Scientist: The target is a MipA/OmpV family protein from Rhodanobacteraceae.

Target sequence: MSIGREPGGRLEGSRHLRGNRRDTPRPIPNRPCRQGRTWCVALLLTALGTSFPGPSRAQSSNLSGTVALSSQLVDRGLAISPVTPIVQGAVSWASSSGWALGLSAATQTRSPGNDSEALAQVAHYWSLSDDWRMQAGLVYYTYPDNARAHAFERVETGVSWLYRDVLTFGLSAITLTQGHDHQPRGAADVDFHWPLPQHLALSAGLGVSQTLVGGAYGYPGAYEGQLYPYHLARVRSYYGYGHFGLVWAYEAWRVELDRMVTDPDIRRSGVAAAPWVATLSWSF

Starting binder sequence: DDEKQKKLLKMIIKLMRLGDKVIADDDDDDDDEEDFEEFLEEFKELFKFKMSMTDDEERKEEWEAMLELMIFFIKAFFKFMYGGRKNR

Predicted structure:
């Protein structure tokens, strides 16, 4: 929905849905990183189309949105939902001054209201050079009626750098809003996007995060799909995650199939994302 | 130039299968290093092949530096994820 400024306009539940090259104004292909979605990557994709103040057509705010259907809701390698059809929606607003705001929500299509996610975010972005962009922002995550993910309710702040729509680096500080341990935790991410012929692209991401929940995902008790780990002392204070996949994008449509990379310690804890996640989305 | 595009797609599919092999081997990781090296070599070949298709000489050094950076991060990541498993 962007006019004249190519705002990145899309937000993902824990992500959603990019950036301009300096040499030509053109529509930015939809390249959200769905499964490795950190706030940095999702927010960067949202903000890229709105990043440059100047003689732009957007003398007013630009609004955009995305609706998606996926096989599972995941975040940093972790299952936020069971394997089931998930519907997600996001809207974003970008200003000519480099600010972006966004809201998103996700829920099960077969049991609406269960295992839900909602988030709100704000970011500011800059062009550092013809090839580099920078963004900083804040995201609030909440998980209504989602016992699986309730302990992950949090605020994230962070900074990311994007190189020519191909490579993104991100650093995050994470503070849980649930429980008693509110010490900030860190995460770092690298994401890749390689365009291919025939409206295809490779998407990949790698990341590391300090363990967010103090040794127990799915506290308290044994939640389905996010079982209380009996060996919490064996989980390292950091864990890795990632994804790689193939994207097809044509006009407003996007289909992505991702292979999830999950830390062996997280797989043994029973909270890992499914090995494969598929997403279909439509943006406006 | 359909044959080059077909070859590229085959290389992508092969790379995805090799990546799945490295990741899906969760019962015994003794051969993870060999599988990872095979994946890494295919990634390098795919990248070089894609570069040859674009013929972007003005950015060739830039793309080569990017490949080196990607390899560094991929190696560091798999060492982080799987390095301790060799001590099992």
């Amino acid at each position: 929905m962007s006019i004249g400024r190519e705002p990145g306009g899309r937000l993902e539940g824990s992500r959603h849905l990019r950036g301009n090259r300096r040499d030509t104004p053109r529509p930015i292909p939809n390249r959200p990183c769905r499964q490795g979605r950190t706030w940095c990557v999702a927010l960067l994709l949202t903000a890229l189309g709105t990043s440059f103040p100047g003689p732009s057509r957007a003398q007013s705010s630009n609004l955009s949105g995305t609706v998606a259907l996926s096989s599972q809701l995941v975040d940093r390698g972790l299952a936020i939902s069971p394997v089931t059809p998930i519907v997600q929606g996001a809207v974003s607003w970008a200003s000519s001054s480099g600010w972006a705001l966004g809201l998103s929500a996700a829920t099960q299509t077969r049991s609406p209201g269960n295992d839900s996610e909602a988030l709100a975010q704000v970011a500011h972005y800059w062009s550092l050079s013809d090839d580099w962009r920078m963004q900083a922002g804040l995201v609030y995550y909440t998980y209504p009626d989602n016992a699986r993910a309730h302990a992950f309710e949090r605020v994230e702040t962070g900074v990311s750098w994007l190189y020519r729509d191909v490579l993104t680096f991100g650093l995050s500080a994470i503070t849980l809003t649930q429980g008693h341990d509110h010490q900030p935790r860190g995460a770092a991410d690298v994401d890749f996007h390689w365009p291919l012929p025939q409206h295809l692209a490779l998407s990949a991401g790698l990341g590391v995060s300090q363990t967010l929940v103090g040794g127990a995902y799915g506290y308290p008790g044994a939640y389905e799909g996010q079982l209380y780990p009996y060996h919490l002392a064996r989980v390292r204070s950091y864990y890795g995650y990632g994804h790689f996949g193939l994207v097809w994008a044509y006009e407003a449509w996007r289909v992505e199939l991702d292979r999830m990379v999950t830390d062996p310690d997280i797989r043994r804890s029973g909270v890992a994302a499914a090995p494969w996640v598929a997403t279909l989305s439509w943006s406006f | 130039d359909d044959e080059k595009q077909k070859k590229l797609l085959k290389m992508i599919i092969k790379l995805m299968r090799l990546g799945d092999k490295v990741i899906a081997d969760d019962d015994d990781d003794d051969d993870d290093e060999e599988d990872f090296e095979e994946f890494l070599e295919e990634f390098k070949e795919l990248f070089k092949f894609k570069m040859s298709m674009t013929d972007d000489e003005e950015r060739k050094e830039e793309w080569e530096a990017m490949l080196e950076l990607m390899i560094f991060f991929i190696k560091a990541f798999f060492k982080f994820m799987y390095g301790g498993r060799k001590n099992r």

Colleague: All structures and outcomes here are computed predictions, with nothing measured in a lab.

Scientist: What do M16E, D20Y, R59I and F77Y do to the starting binder?

Colleague: They are predicted to be strongly deleterious, leaving no reliable complex. Originally, M16 lies against target F244, G245 and W276, D20 pairs with target R259, R59 with target D131, and F77 sits among target L206, G240, Y241 and V261. Adding charge to a greasy patch or breaking a salt bridge could be costly, but the four changes cannot be separated.

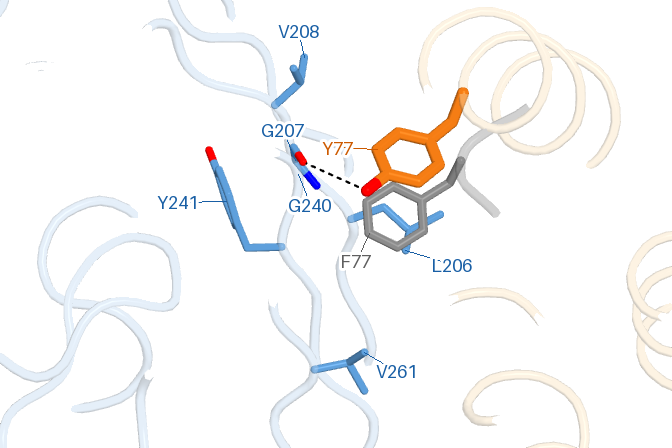
F77Y near target L206, Y241 and V261, with the old side chain gray, the new one orange and target residues blue. The close-ups each come from a single predicted structure, whose polar contacts are dashed; the text counts only contacts that most of the models share.

Scientist: What about Q5E with M51V?

Colleague: This mutant ranks higher and becomes the incumbent. In helix 1, position 5 trades a hydrogen bond to target Q198 for contact with P197. In helix 2, V51 reaches target W194, where methionine had no lasting contact. Binder R85 also gains a salt bridge to target D265. The added nonpolar contact plausibly contributes.

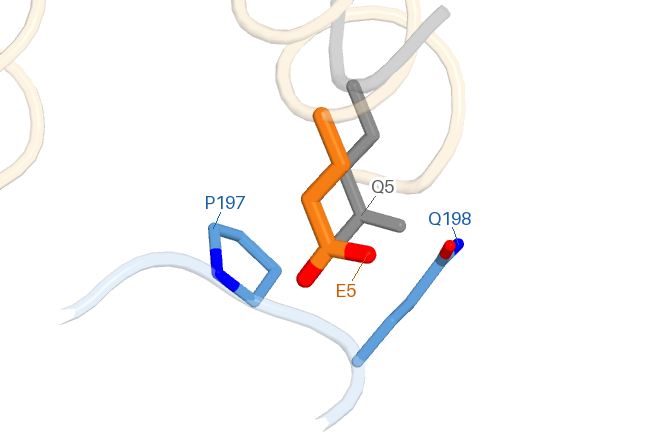
Q5E beside target P197 and Q198.

Scientist: And R59D with L69M, in helix 3?

Colleague: The predicted effect is neutral, so neither is kept. D59 removes a positive charge near target R164, but gives up the D131 salt bridge and only grazes R164. M69 covers target F169 as leucine did.

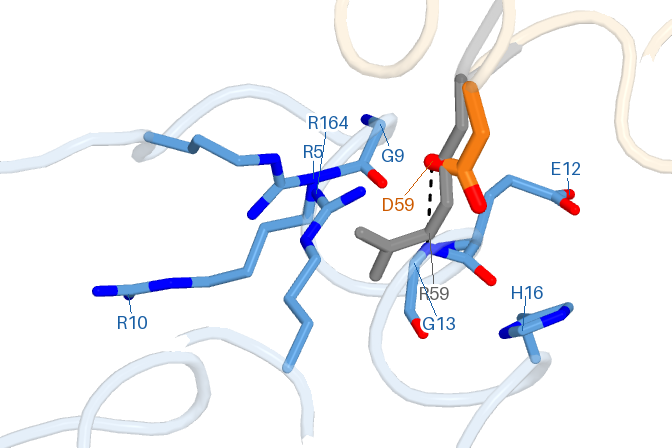
R59D with target R164, R10 and H16, the old binder overlaid on the new pose.

Scientist: How do I12T and M81Y fare?

Colleague: They rank level with the incumbent, which stays. T12 still meets target L196. Y81 exchanges target G240 and D263 for V261, P264 and a hydrogen bond to R267, while binder R85 loses its salt bridge. Gains and losses may cancel.

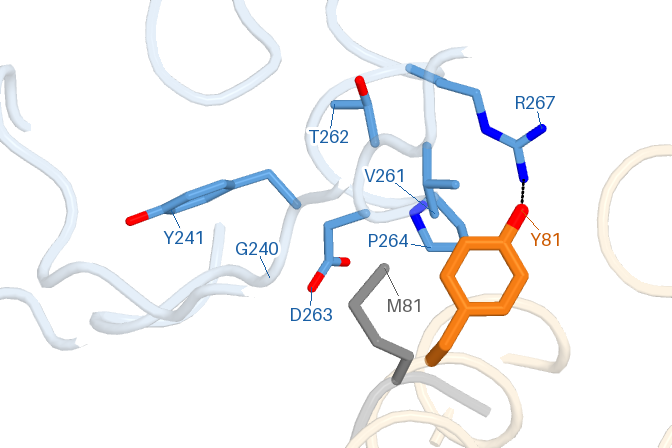
M81Y near target V261, P264 and R267.

Scientist: Suppose we take D25N and F80Y?

Colleague: The pair is expected to hurt. Loop residue D25 only brushed target R267, and N25 has no stable partner. F80 rested on target V208, Y238 and Y239, whereas tyrosine keeps just V208, suggesting that its hydroxyl fits poorly.

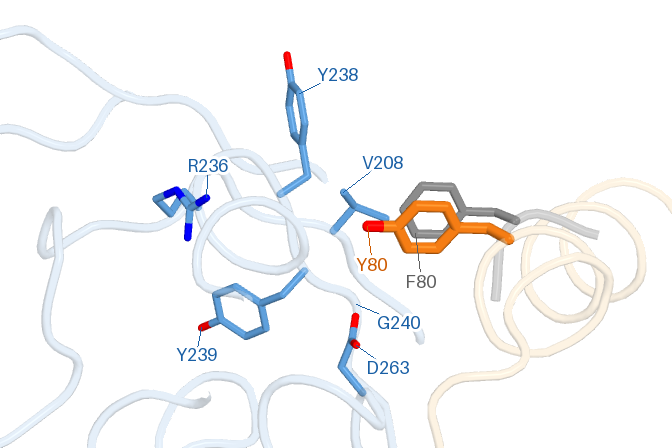
F80Y near target V208, Y238 and Y239.

Scientist: What happens with I12A and L46K?

Colleague: The mutant ranks far lower, with no dependable pose. I12 lay against target L196, and L46 skimmed target W194. Alanine may be too small where threonine sufficed, or lysine may be unwelcome beside a nonpolar surface.

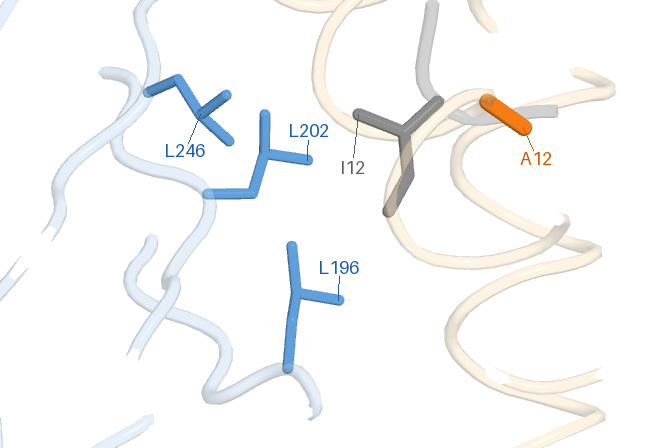
I12A near target L196, L202 and L246, the mutant overlaid on the earlier pose.

Scientist: How about M16L, I23L, F77Q and R85N?

Colleague: Together they are predicted to be neutral and are not carried forward. The leucines preserve their contacts, 16 with target F244 and G245, and 23 with F244, R259 and V261. Q77 still touches target L206 and hydrogen bonds to the backbone of G207 and Y241, perhaps compensating for the missing ring. N85 loses both attraction to target D265 and repulsion from R236.

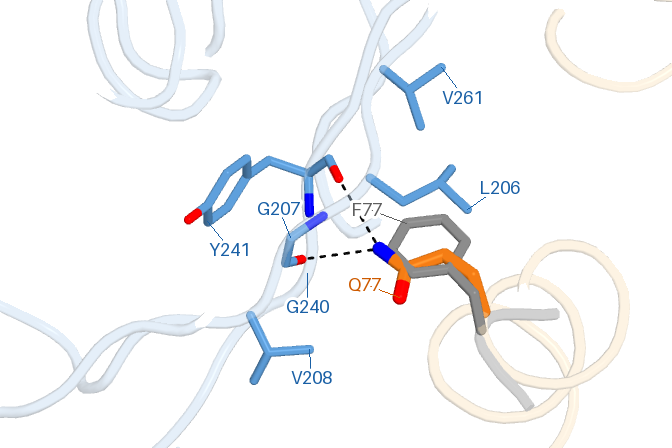
F77Q near target L206, G207 and Y241.

Scientist: And E62L with L69A?

Colleague: The predicted effect is negative. L62 replaces a hydrogen bond to target Y163 with packing and removes an acid near target D131. A69, however, no longer reaches target F169, which leucine and methionine both did. That gap may be the cost.

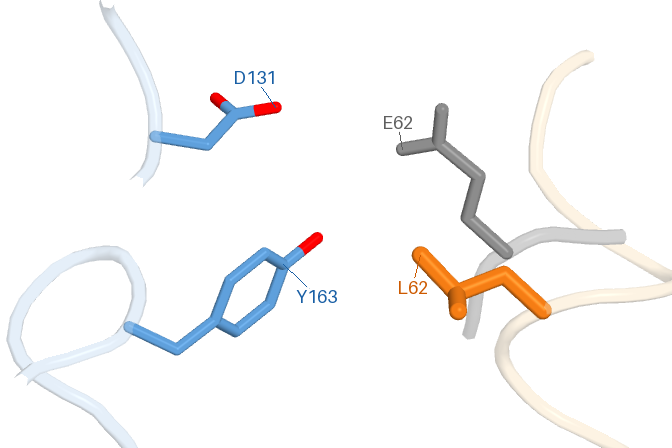
E62L beside target D131 and Y163.

Scientist: What do E62A and R85P do?

Colleague: The ranking is essentially unchanged, and the incumbent stands. A62 hardly reaches target Y163, and P85 loses the target D265 salt bridge. Both old residues also sat near like charges, so their net value may have been small.

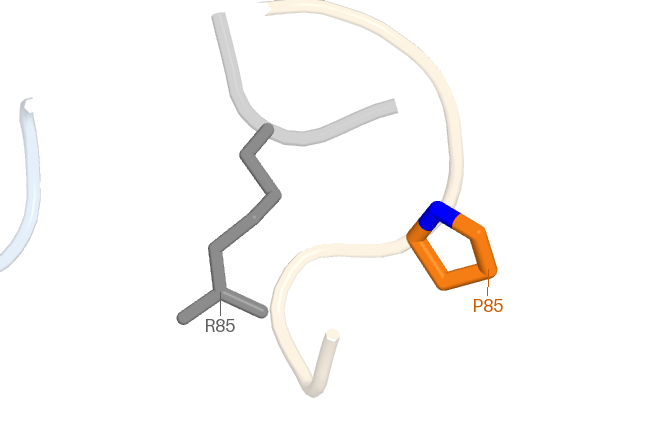
R85P with the old binder overlaid on the new pose and no target residue close enough to draw.

Scientist: What about L9I, D26E, D35L and R59E?

Colleague: This mutant is predicted to bind more tightly and is the new incumbent. E26 forms a salt bridge to target R267 that the shorter aspartate did not. E59 turns repulsion from target R164 into a salt bridge, and binder E62 now pairs with R164 too. I9 and L35 make no persistent target contact. Charge matching is the likely explanation, though no change is isolated.

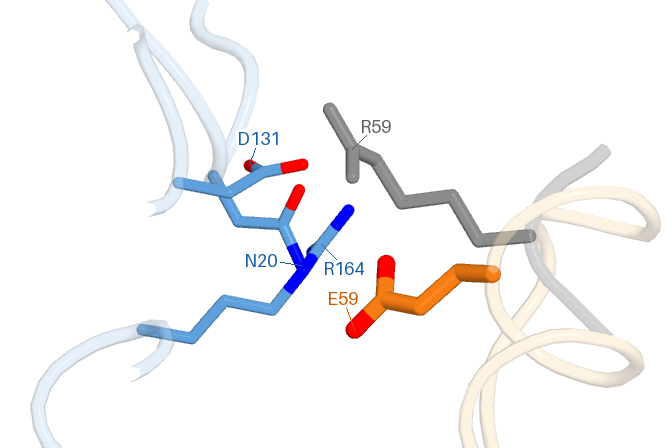
R59E near target N20, D131 and R164.

Scientist: And the aromatic changes E59Y and M66F?

Colleague: They rank lower. Y59 still leans on target R164 but cannot form the salt bridge. F66 touches target Y163 and L167 just as methionine did, so its ring finds no new partner to offset that loss.

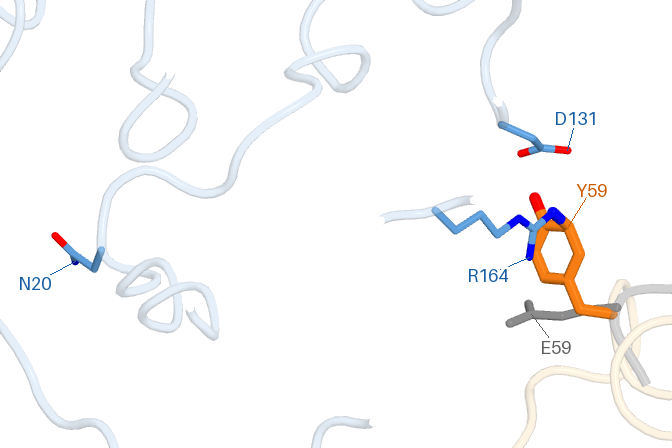
E59Y near target N20, D131 and R164.

Scientist: How do E5T, E26R, F47Y and I74L come out?

Colleague: They are predicted to be deleterious. T5 touches target Q198 but loses the hydrogen bond and P197 contact that E5 makes in the incumbent. R26 forfeits the salt bridge to target R267, as expected for a like charge. Y47 stays on target W194 and L74 stays marginal at target L206, so positions 5 and 26 are likelier causes.

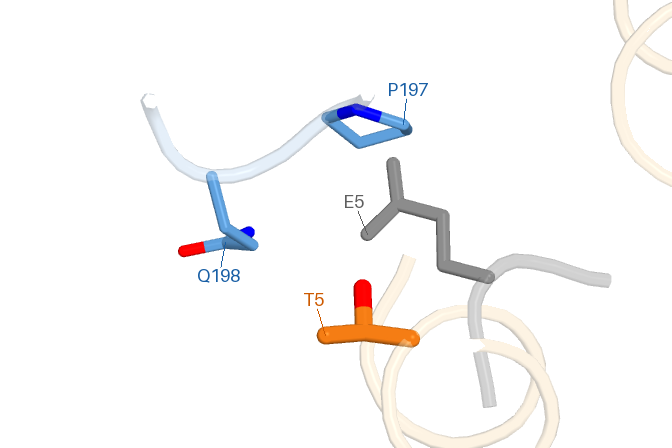
E5T beside target P197 and Q198.

Scientist: What about L8V and D20G, in helix 1?

Colleague: The predicted effect is strongly negative, and no credible pose emerges. L8 covered target L196 and P197, while D20 paired with target R259 and rested on W276. Valine is shorter, and glycine both removes the charge and tends to weaken helices. Either could be responsible.

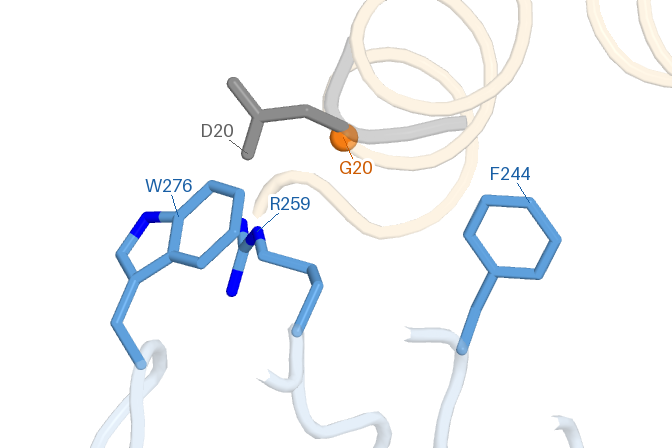
D20G near target F244, R259 and W276.

Scientist: And F80K with R85Q?

Colleague: This mutant is predicted to bind more weakly. K80 keeps target Y238 but loses V208 and Y239. Q85 loses salt bridges to target D263 and D265. Earlier neutral mutants did without R85, so suspicion falls more on position 80.

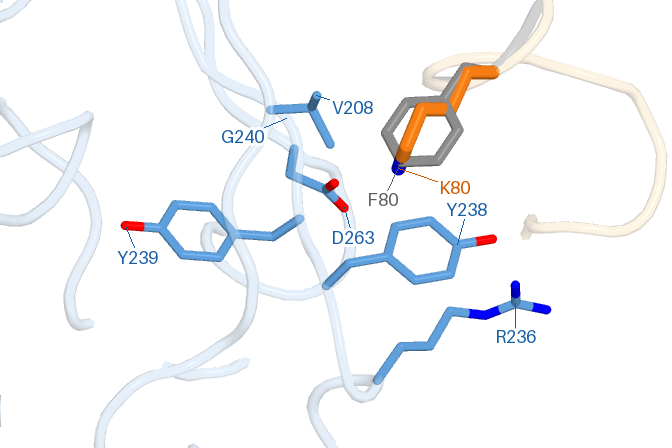
F80K near target V208, Y238 and Y239.

Scientist: Suppose we combine E26I, F47Y, E59A and W63M?

Colleague: The combination is expected to hurt. I26 touches target P264 instead of pairing with R267, and A59 lets go of target R164. M63 loses tryptophan's contacts with target Y163, R164 and V166, while Y47 remains on W194. The pose also shifts, making the cause hard to place.

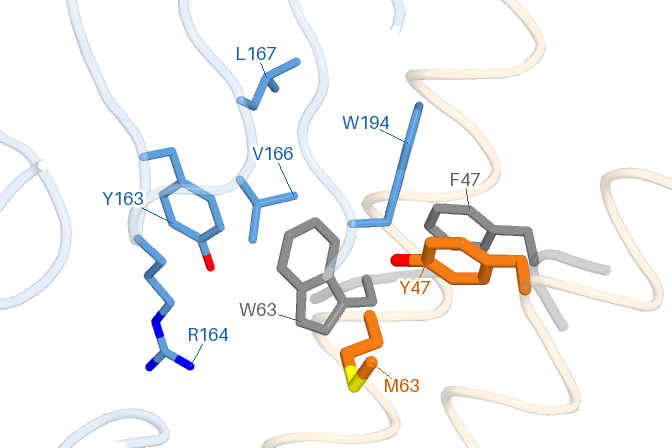
W63M and F47Y near target Y163, R164, V166 and W194.

Scientist: What do F47L, E59R, F77A and R85K give?

Colleague: They rank much lower, without a trustworthy complex. The changes remove rings from target W194 and the L206 patch, restore a positive charge near target R164, and alter the residue paired with target D263 and D265. Unlike glutamine, A77 has no side-chain hydrogen bonds to offer. Several losses may add up.

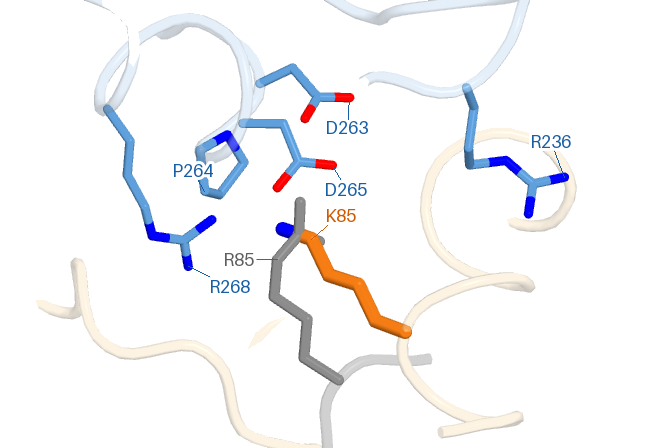
R85K near target R236, D263 and D265.

Scientist: And D32Q with E62M?

Colleague: They are predicted to be beneficial, and both are kept. Neither residue at 32 holds onto the target. M62 gives up a salt bridge to target R164 but packs against it and Y163, and removes the acid near D131. That may explain the gain, although L62 also packed there in a lower-ranking mutant that carried L69A.

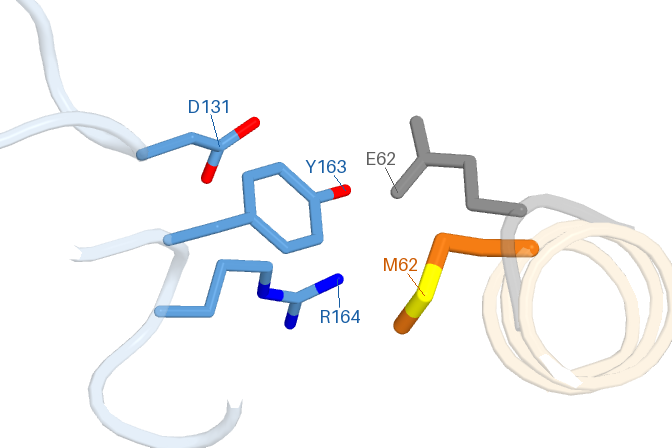
E62M near target D131, Y163 and R164.

Scientist: Which design is best overall?

Colleague: That one, carrying Q5E, L9I, D26E, D32Q, D35L, M51V, R59E and E62M. It ranks far above the start, with a confidently predicted interface.

Final sequence: DDEKEKKLIKMIIKLMRLGDKVIADEDDDDDQEELFEEFLEEFKELFKFKVSMTDDEEEKEMWEAMLELMIFFIKAFFKFMYGGRKNR

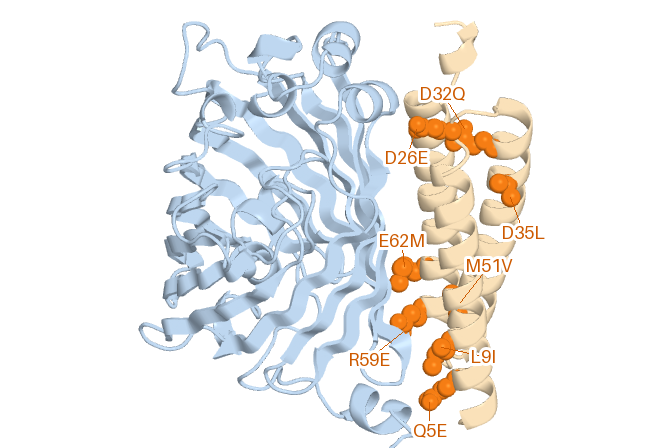
The final complex, with the target pale blue, the binder pale orange and side chains that differ from the start as orange spheres.

Scientist: So what does this target want from a binder?

Colleague: The predictions favor broad nonpolar coverage of its strands, though every inference comes from combined changes. Binder L8, I12, M16 and I23 cover target P197, L196 and F244, while F47, V51 and W63 surround target W194. Along helix 3, M62, M66, M70, F73, F77 and F80 follow the surface from target Y163 to Y239. Phenylalanine looks preferable at 80, whereas 77 can accept glutamine that bonds to the target backbone.

Acids are favored near the target's arginines: D20 at R259 and E26 at R267. Glutamate at 59 also accompanied a gain, though its R164 contact is not prominent in the final model. Position 85 seems tolerant. The predictions argue against losing D20, shrinking 12 or 69 to alanine, putting charges on nonpolar patches, and placing positive residues at 26 or 59.